A helical minibinder against a tick transposon protein

The site on this target, a tick transposon protein from Ixodidae, poses a problem of mixed chemistry. Its helices present leucine, isoleucine and phenylalanine close to arginine and lysine, so a binder must cover a greasy surface without stranding positive charges away from water. All structures and outcomes here were computed by a predictive model, and none was measured in an assay.

Target sequence: MKKTLNLPFLTTRRLISRLCLFHKIFYDNETLKQSLFIPPAYISTRLDHHLKIGVPCSNTNLYFGSFLQKTSVDWNSLPAGIVSTKELEKFKSALANHFY

Starting binder sequence: SRRRYLRIMREAVEDVLKQLLGIEDEEEIEEAVEETMEEVEKVLEEVDPGLSEEETYEKLIERAAKELAKIYPNEFSEDDPDLHGYLNMFVLMQ

In silico complex, binder last:
Amino acid sequence: MKKTLNLPFLTTRRLISRLCLFHKIFYDNETLKQSLFIPPAYISTRLDHHLKIGVPCSNTNLYFGSFLQKTSVDWNSLPAGIVSTKELEKFKSALANHFY
Amino acid sequence: SRRRYLRIMREAVEDVLKQLLGIEDEEEIEEAVEETMEEVEKVLEEVDPGLSEEETYEKLIERAAKELAKIYPNEFSEDDPDLHGYLNMFVLMQ
Repeated sequence: MKKTLNLPFLTTRRLISRLCLFHKIFYDNETLKQSLFIPPAYISTRLDHHLKIGVPCSNTNLYFGSFLQKTSVDWNSLPAGIVSTKELEKFKSALANHFY
Repeated sequence: SRRRYLRIMREAVEDVLKQLLGIEDEEEIEEAVEETMEEVEKVLEEVDPGLSEEETYEKLIERAAKELAKIYPNEFSEDDPDLHGYLNMFVLMQ
């Protein structure tokens, strides 16, 4: 069945949803965090927050590798106060205030 | 197991609808999940039993993304990297 949705801000909703997935992994799934996220090659004390992540390049799934790289850039660009928010619902609200 | 594959895929599809698309109508969500899972179940019945769990999920995810793009063609394409990436990540978290 084909449906048409009236969803304003779809790009922003997608961004927030991707970042919420990273948040769940970062704070609540240590095994997957260690598997997917590596230490970044460099952290600038001036330009970067302390929770910056690196993401290894993958040749086996272009969609998944692209998703990881794209979302890592977005995560690393968040203000420190937002990214350090441990409660998922508060994090999601902070993202909404930041991006909408 | 077949039961676990279907449960995880149903949850993944439901999460896409709720989070990625922001759908709040539970009846719309349930209808779209049922339509998508009907096709995912067909693929699961046809997959080579020699495939790894990872390879099996790749086929299920590919079909789920294809069906979601048919239901919501203005929001997703069949090869949408956000859709495929989200489904893959959700499955890995399980």

In the starting model, helix 4 of the binder lay against the target's hydrophobic residues, while acidic side chains at and just before its start met the target's Arg14, Arg18 and Lys70. Other binder residues met the target's N-terminal loop. All mutations were in the binder, and each variant was built on and compared with the running best, initially the starting design.

(1) H84R with M93A gave a poorer predicted binder. In helix 4, Arg84 packed against the target's Tyr63 as histidine had. Met93 had rested on the target's Leu21, Lys24, Ile25 and Leu32, whereas alanine only grazed the site. Lost hydrophobic coverage was a plausible cause, although binder Asp82 also lost its salt bridge to target Arg18.

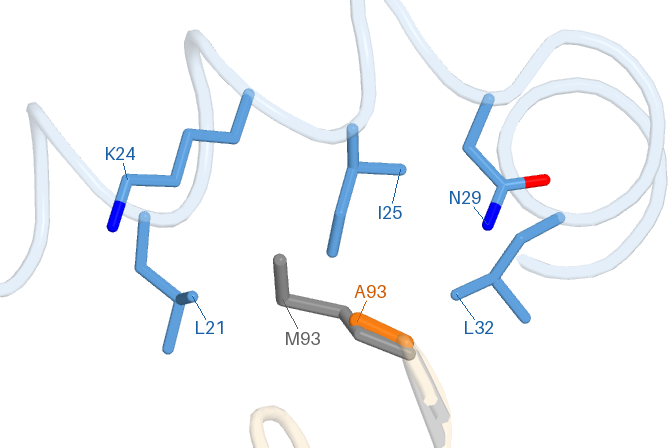
M93A beside target Leu21, Lys24, Ile25, Asn29 and Leu32, with the old side chain in gray, the new in orange and target residues in blue. Dashes in these pictures mark polar contacts in a single prediction; a bond that most other predictions lack is treated as absent in the text.

(2) E28I with E75I was predicted to be neutral and was not kept. Position 28, in helix 2, remained marginal to the interface. In the loop before helix 4, Ile75 preserved glutamate's packing on the target's Leu5 and Leu10 and its backbone hydrogen bond to Arg14, suggesting that the charge was dispensable.

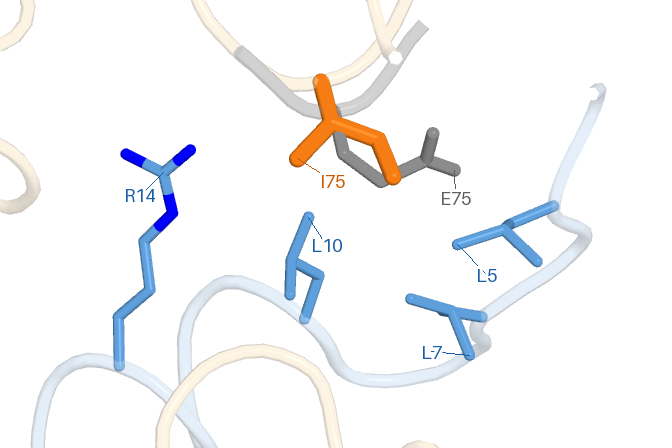
E75I with target Leu5, Leu7, Leu10 and Arg14.

(3) M93F weakened the modelled interaction. The ring kept contact with the target's Lys24 and Ile25 but exchanged Leu21 and Leu32 for the polar Asp28 and Asn29. A rigid ring probably could not follow the hydrophobic surface as flexible methionine did.

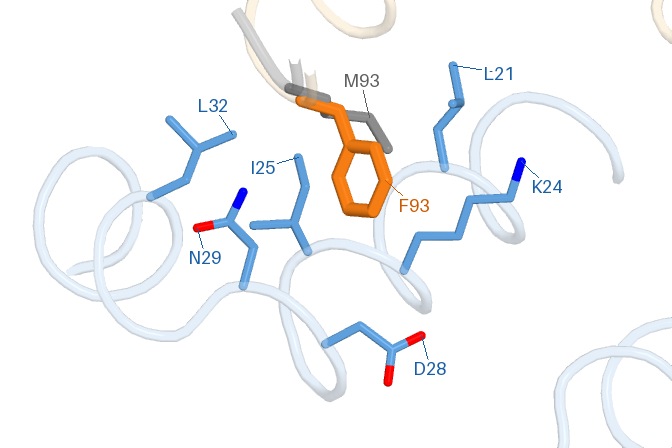
M93F with target Leu21, Lys24, Ile25, Asp28, Asn29 and Leu32.

(4) N88S left predicted binding about the same and was not adopted. Serine, like asparagine, lay against the target's Phe64, so this helix 4 contact apparently did not require the amide.

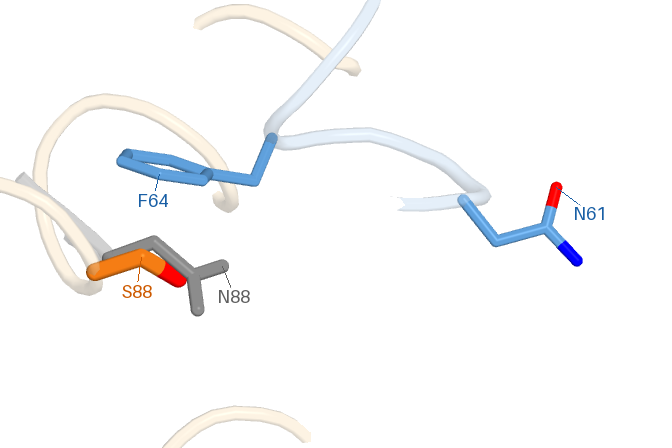
N88S with target Asn61 and Phe64.

(5) H84M with G85I was disfavored by the calculation. Met84 retained the contact with target Tyr63. Gly85, in helix 4, had only skirted the target's Phe64 and Phe67, and isoleucine now packed on Phe67. However, binder Ile71, Glu75 and Phe76 lost packing, so the added bulk may have shifted the binder.

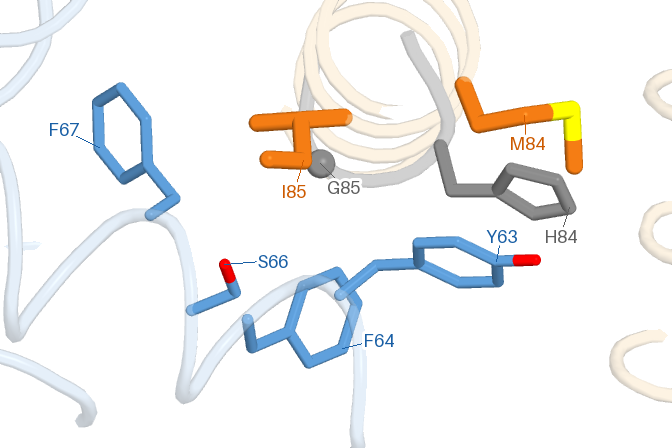
G85I and H84M with target Tyr63, Phe64, Ser66 and Phe67.

(6) D79H with G85W was predicted to be deleterious. The model could not place the binder reliably, leaving the new contacts unknown. Loop residue Asp79 had packed on the target's Tyr63, and tryptophan may have been too large for the space over Phe64 and Phe67.

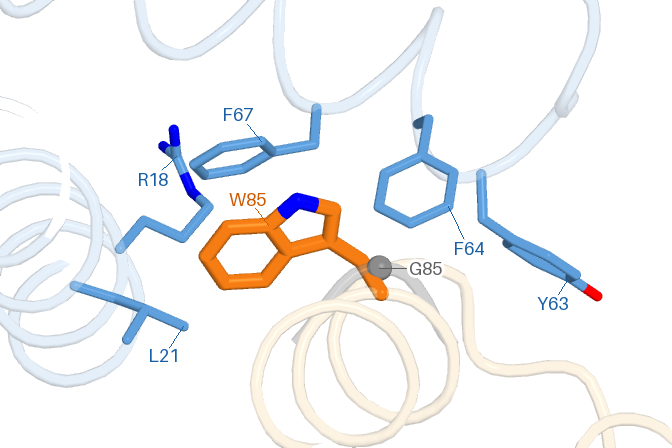
G85W with target Arg18, Leu21, Tyr63, Phe64 and Phe67.

(7) N74E with G85Y produced a far poorer predicted binder, again without a dependable binding geometry. Loop residue Asn74 had only brushed the target's Thr4. Crowding at position 85 was the likelier explanation, although no variant changed that glycine alone.

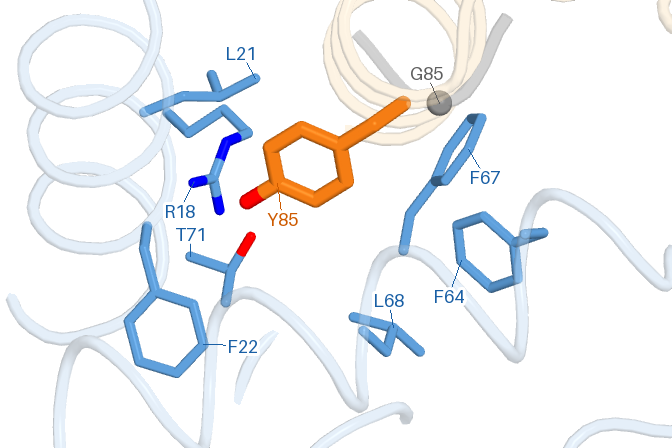
G85Y with target Arg18, Leu21, Phe22, Phe64, Phe67, Leu68 and Thr71.

(8) E28R with M89P was strongly disfavored, and the binder's placement became uncertain. Glu28 had been peripheral, but Met89 had reached from helix 4 into a pocket formed by the target's Leu21, Phe22, Ile25, Phe64, Phe67 and Leu68. Proline would be expected both to underfill that pocket and to disrupt the helix, since it lacks a backbone NH.

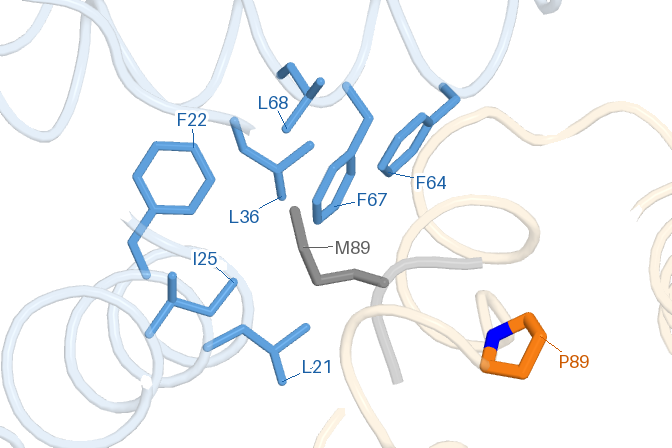
M89P, with the variant superimposed on the earlier design's pose, among target Leu21, Phe22, Ile25, Leu36, Phe64, Phe67 and Leu68.

(9) D82P made the modelled interaction much weaker. Asp82, early in helix 4, had formed salt bridges with the target's Arg14, Arg18 and Lys70. The variant had no trustworthy docked structure, plausibly because proline left this basic cluster without its central counter-charge and also constrained the backbone.

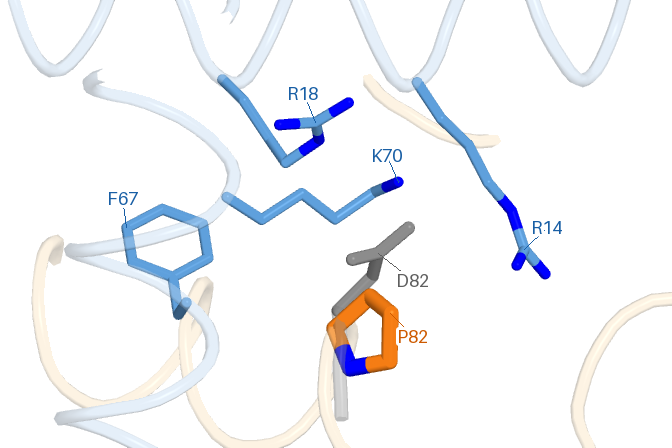
D82P with target Arg14, Arg18, Phe67 and Lys70.

(10) Q19E with L20M gave a better predicted binder and became the running best. In helix 1, Gln19 had hydrogen-bonded to the target's Lys92 and, through backbone, to Ser17. Glutamate instead formed a salt bridge with Lys92, while Met20 touched target Arg14 more lightly than leucine had. Binder Asp82 also gained packing on target Arg14 and Arg18. The new charge pair offered a reasonable explanation, but neither mutation was tested alone.

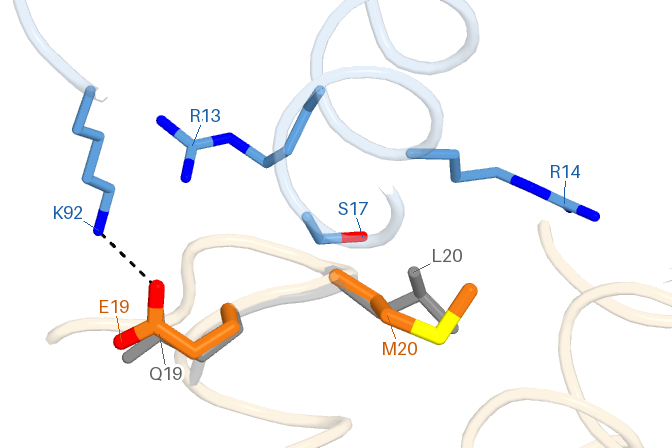
L20M and Q19E with target Arg13, Arg14, Ser17 and Lys92.

(11) E58Y with M93Y was disfavored. Tyr58, in helix 3, packed on the target's Asn61, which glutamate had scarcely reached. Tyr93 lay against the target's Lys24 and Asn29 but gave up Leu21, Ile25 and Leu32. As with phenylalanine, the ring seemed to be diverted from the hydrophobic patch.

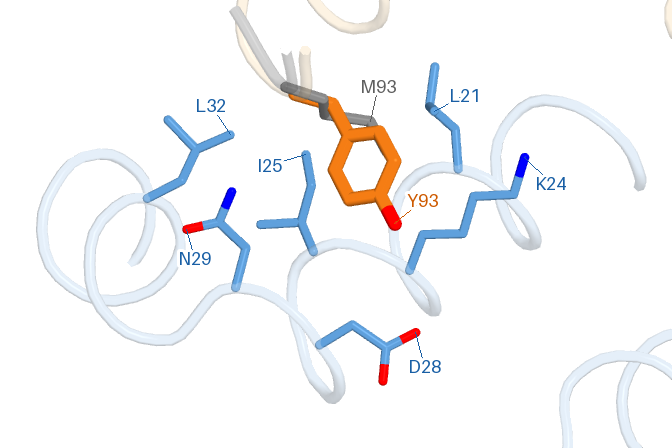
M93Y with target Leu21, Lys24, Ile25, Asp28, Asn29 and Leu32.

(12) M89L strengthened the modelled interaction and was carried forward. Leucine met the same target residues as methionine had in the running best: Leu21, Phe22, Ile25, Phe64 and Phe67. The contacts therefore did not explain the gain, though a branched, less flexible side chain may fit more snugly and lose less freedom on burial.

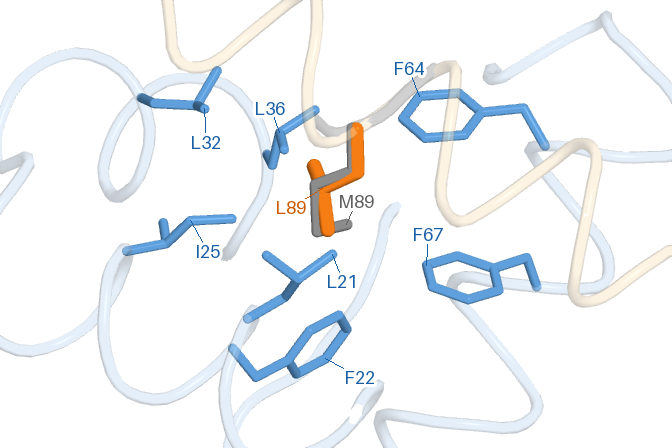
M89L with target Leu21, Phe22, Ile25, Leu32, Leu36, Phe64 and Phe67.

(13) L89M with M93V was predicted to be strongly deleterious. The first mutation undid the preceding gain, even though methionine additionally reached the target's Leu68. Val93 retained only target Ile25, and binder Asp82 lost its salt bridge to target Arg18. Valine, which is short and poorly suited to helices, probably compounded the cost of the reversion.

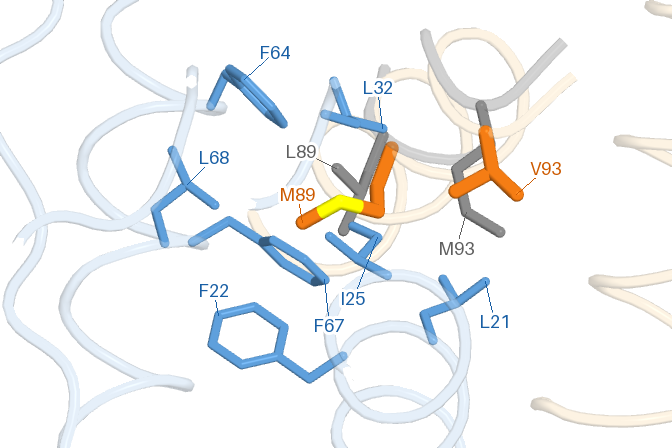
L89M and M93V with target Leu21, Phe22, Ile25, Leu32, Phe64, Phe67 and Leu68.

(14) I23T with F76L yielded a poorer predicted binder. Ile23, in the loop after helix 1, had packed on the target's Leu5, whereas the smaller, polar threonine made no lasting contact. Position 76 stayed at the fringe of target Arg14. Binder Glu28, Glu31 and Tyr72 lost contacts with target Lys3, suggesting a looser hold on the N-terminal loop.

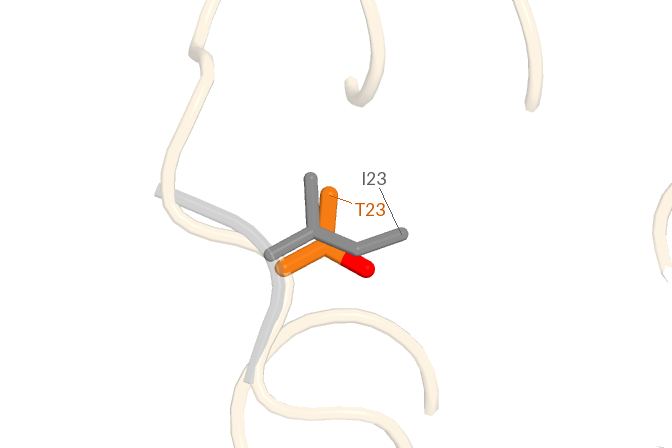
I23T, with the old binder superimposed on the new pose and no target residue near enough to draw.

(15) D82Q was disfavored by the calculation. Glutamine still packed on the target's Arg14 and Arg18 and hydrogen-bonded to Arg14, but the salt bridges, including that to Lys70, were gone. Together with the proline result, this pointed to a preference for negative charge over polarity alone.

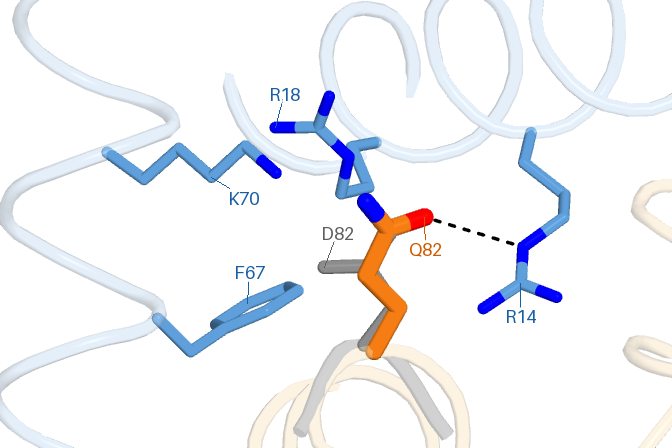
D82Q with target Arg14, Arg18, Phe67 and Lys70.

(16) E75A with N88H was predicted to be beneficial and became the running best. Ala75 gave up packing on the target's Leu5 and Leu10 but kept the backbone hydrogen bond to Arg14, and His88 took over asparagine's contact with target Phe64. Binder Glu31 and Glu35 newly packed on target Met1. A resettled N-terminal loop or a broader ring against Phe64 could have helped, and the two effects could not be separated.

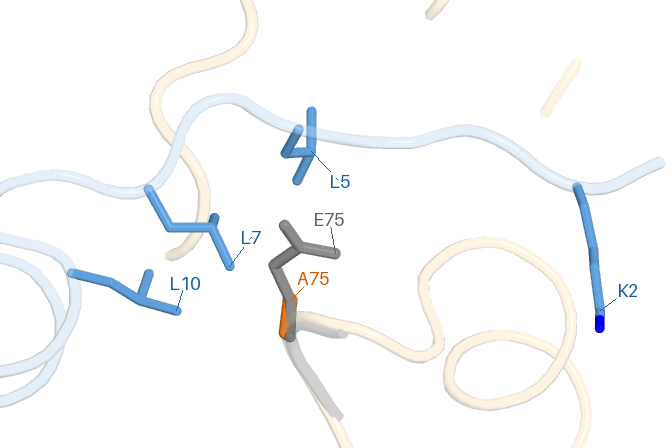
E75A with target Lys2, Leu5, Leu7 and Leu10.

(17) D15E with N74D made little predicted difference and was not retained. In helix 1, Glu15 formed a salt bridge with the target's Lys24, where the shorter aspartate had made no consistent contact. Asn74 had by this stage packed on the target's Thr4 and Leu7 and hydrogen-bonded to the Leu5 backbone. Aspartate, lacking the amide donor, only skimmed that loop.

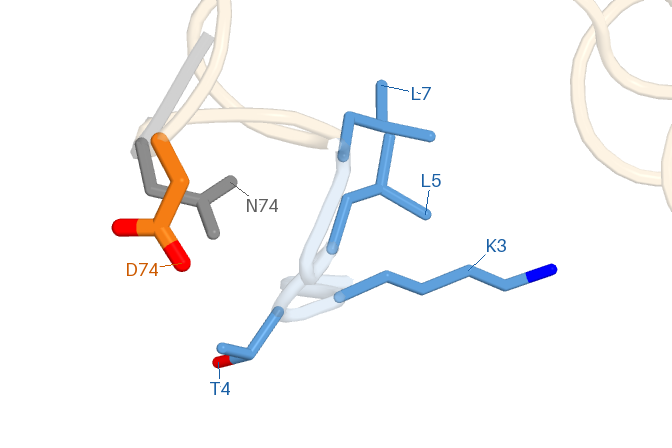
N74D with target Lys3, Thr4, Leu5 and Leu7.

(18) D15E alone was also neutral in the calculation and was not kept. The salt bridge to target Lys24 formed again, perhaps gaining little over hydration of the separate charges. The result also implied that N74D had cost little.

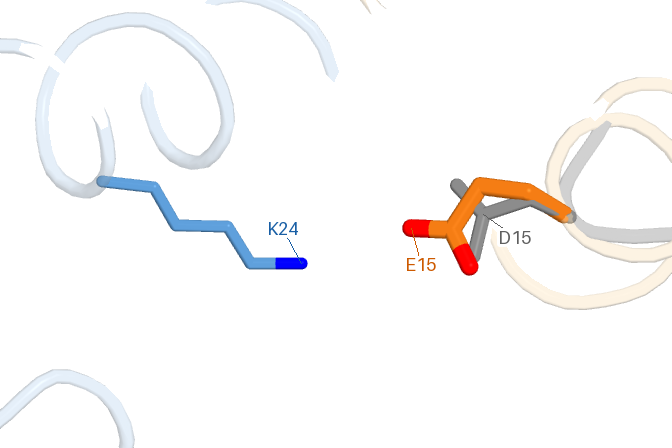
D15E with target Lys24.

The best design overall was variant 16, which carried Q19E, L20M, E75A, N88H and M89L. It was a far better predicted binder than the starting design, and its interface was modelled with confidence.

Final binder sequence: SRRRYLRIMREAVEDVLKEMLGIEDEEEIEEAVEETMEEVEKVLEEVDPGLSEEETYEKLIERAAKELAKIYPNAFSEDDPDLHGYLHLFVLMQ

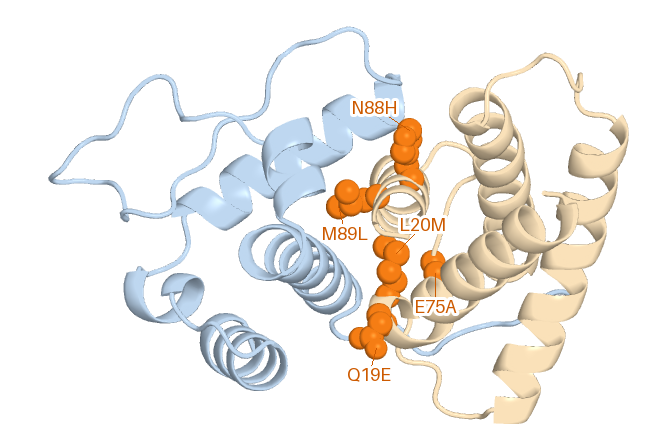
The final complex, with the target in pale blue, the binder in pale orange and side chains that differ from the start as orange spheres.

For this target, the predictions favored an interface built on binder helix 4. Position 89 suited leucine in the pocket lined by the target's Leu21, Phe22, Ile25, Phe64 and Phe67. Position 93 suited long, flexible methionine spanning target Leu21 and Leu32, and position 82 called for an acidic side chain facing target Arg14, Arg18 and Lys70. Evidence from paired mutations also supported glycine at binder position 85, glutamate at 19 opposite target Lys92, and hydrophobic isoleucine at 23 against target Leu5. Positions 75 and 88 were tolerant, with alanine and histidine favored together.

The calculations argued against proline at 82 or 89, loss of charge at 82, bulk at 85, and short or aromatic side chains at 93. An added salt bridge was not enough in itself, since the one to target Lys24 brought no predicted benefit.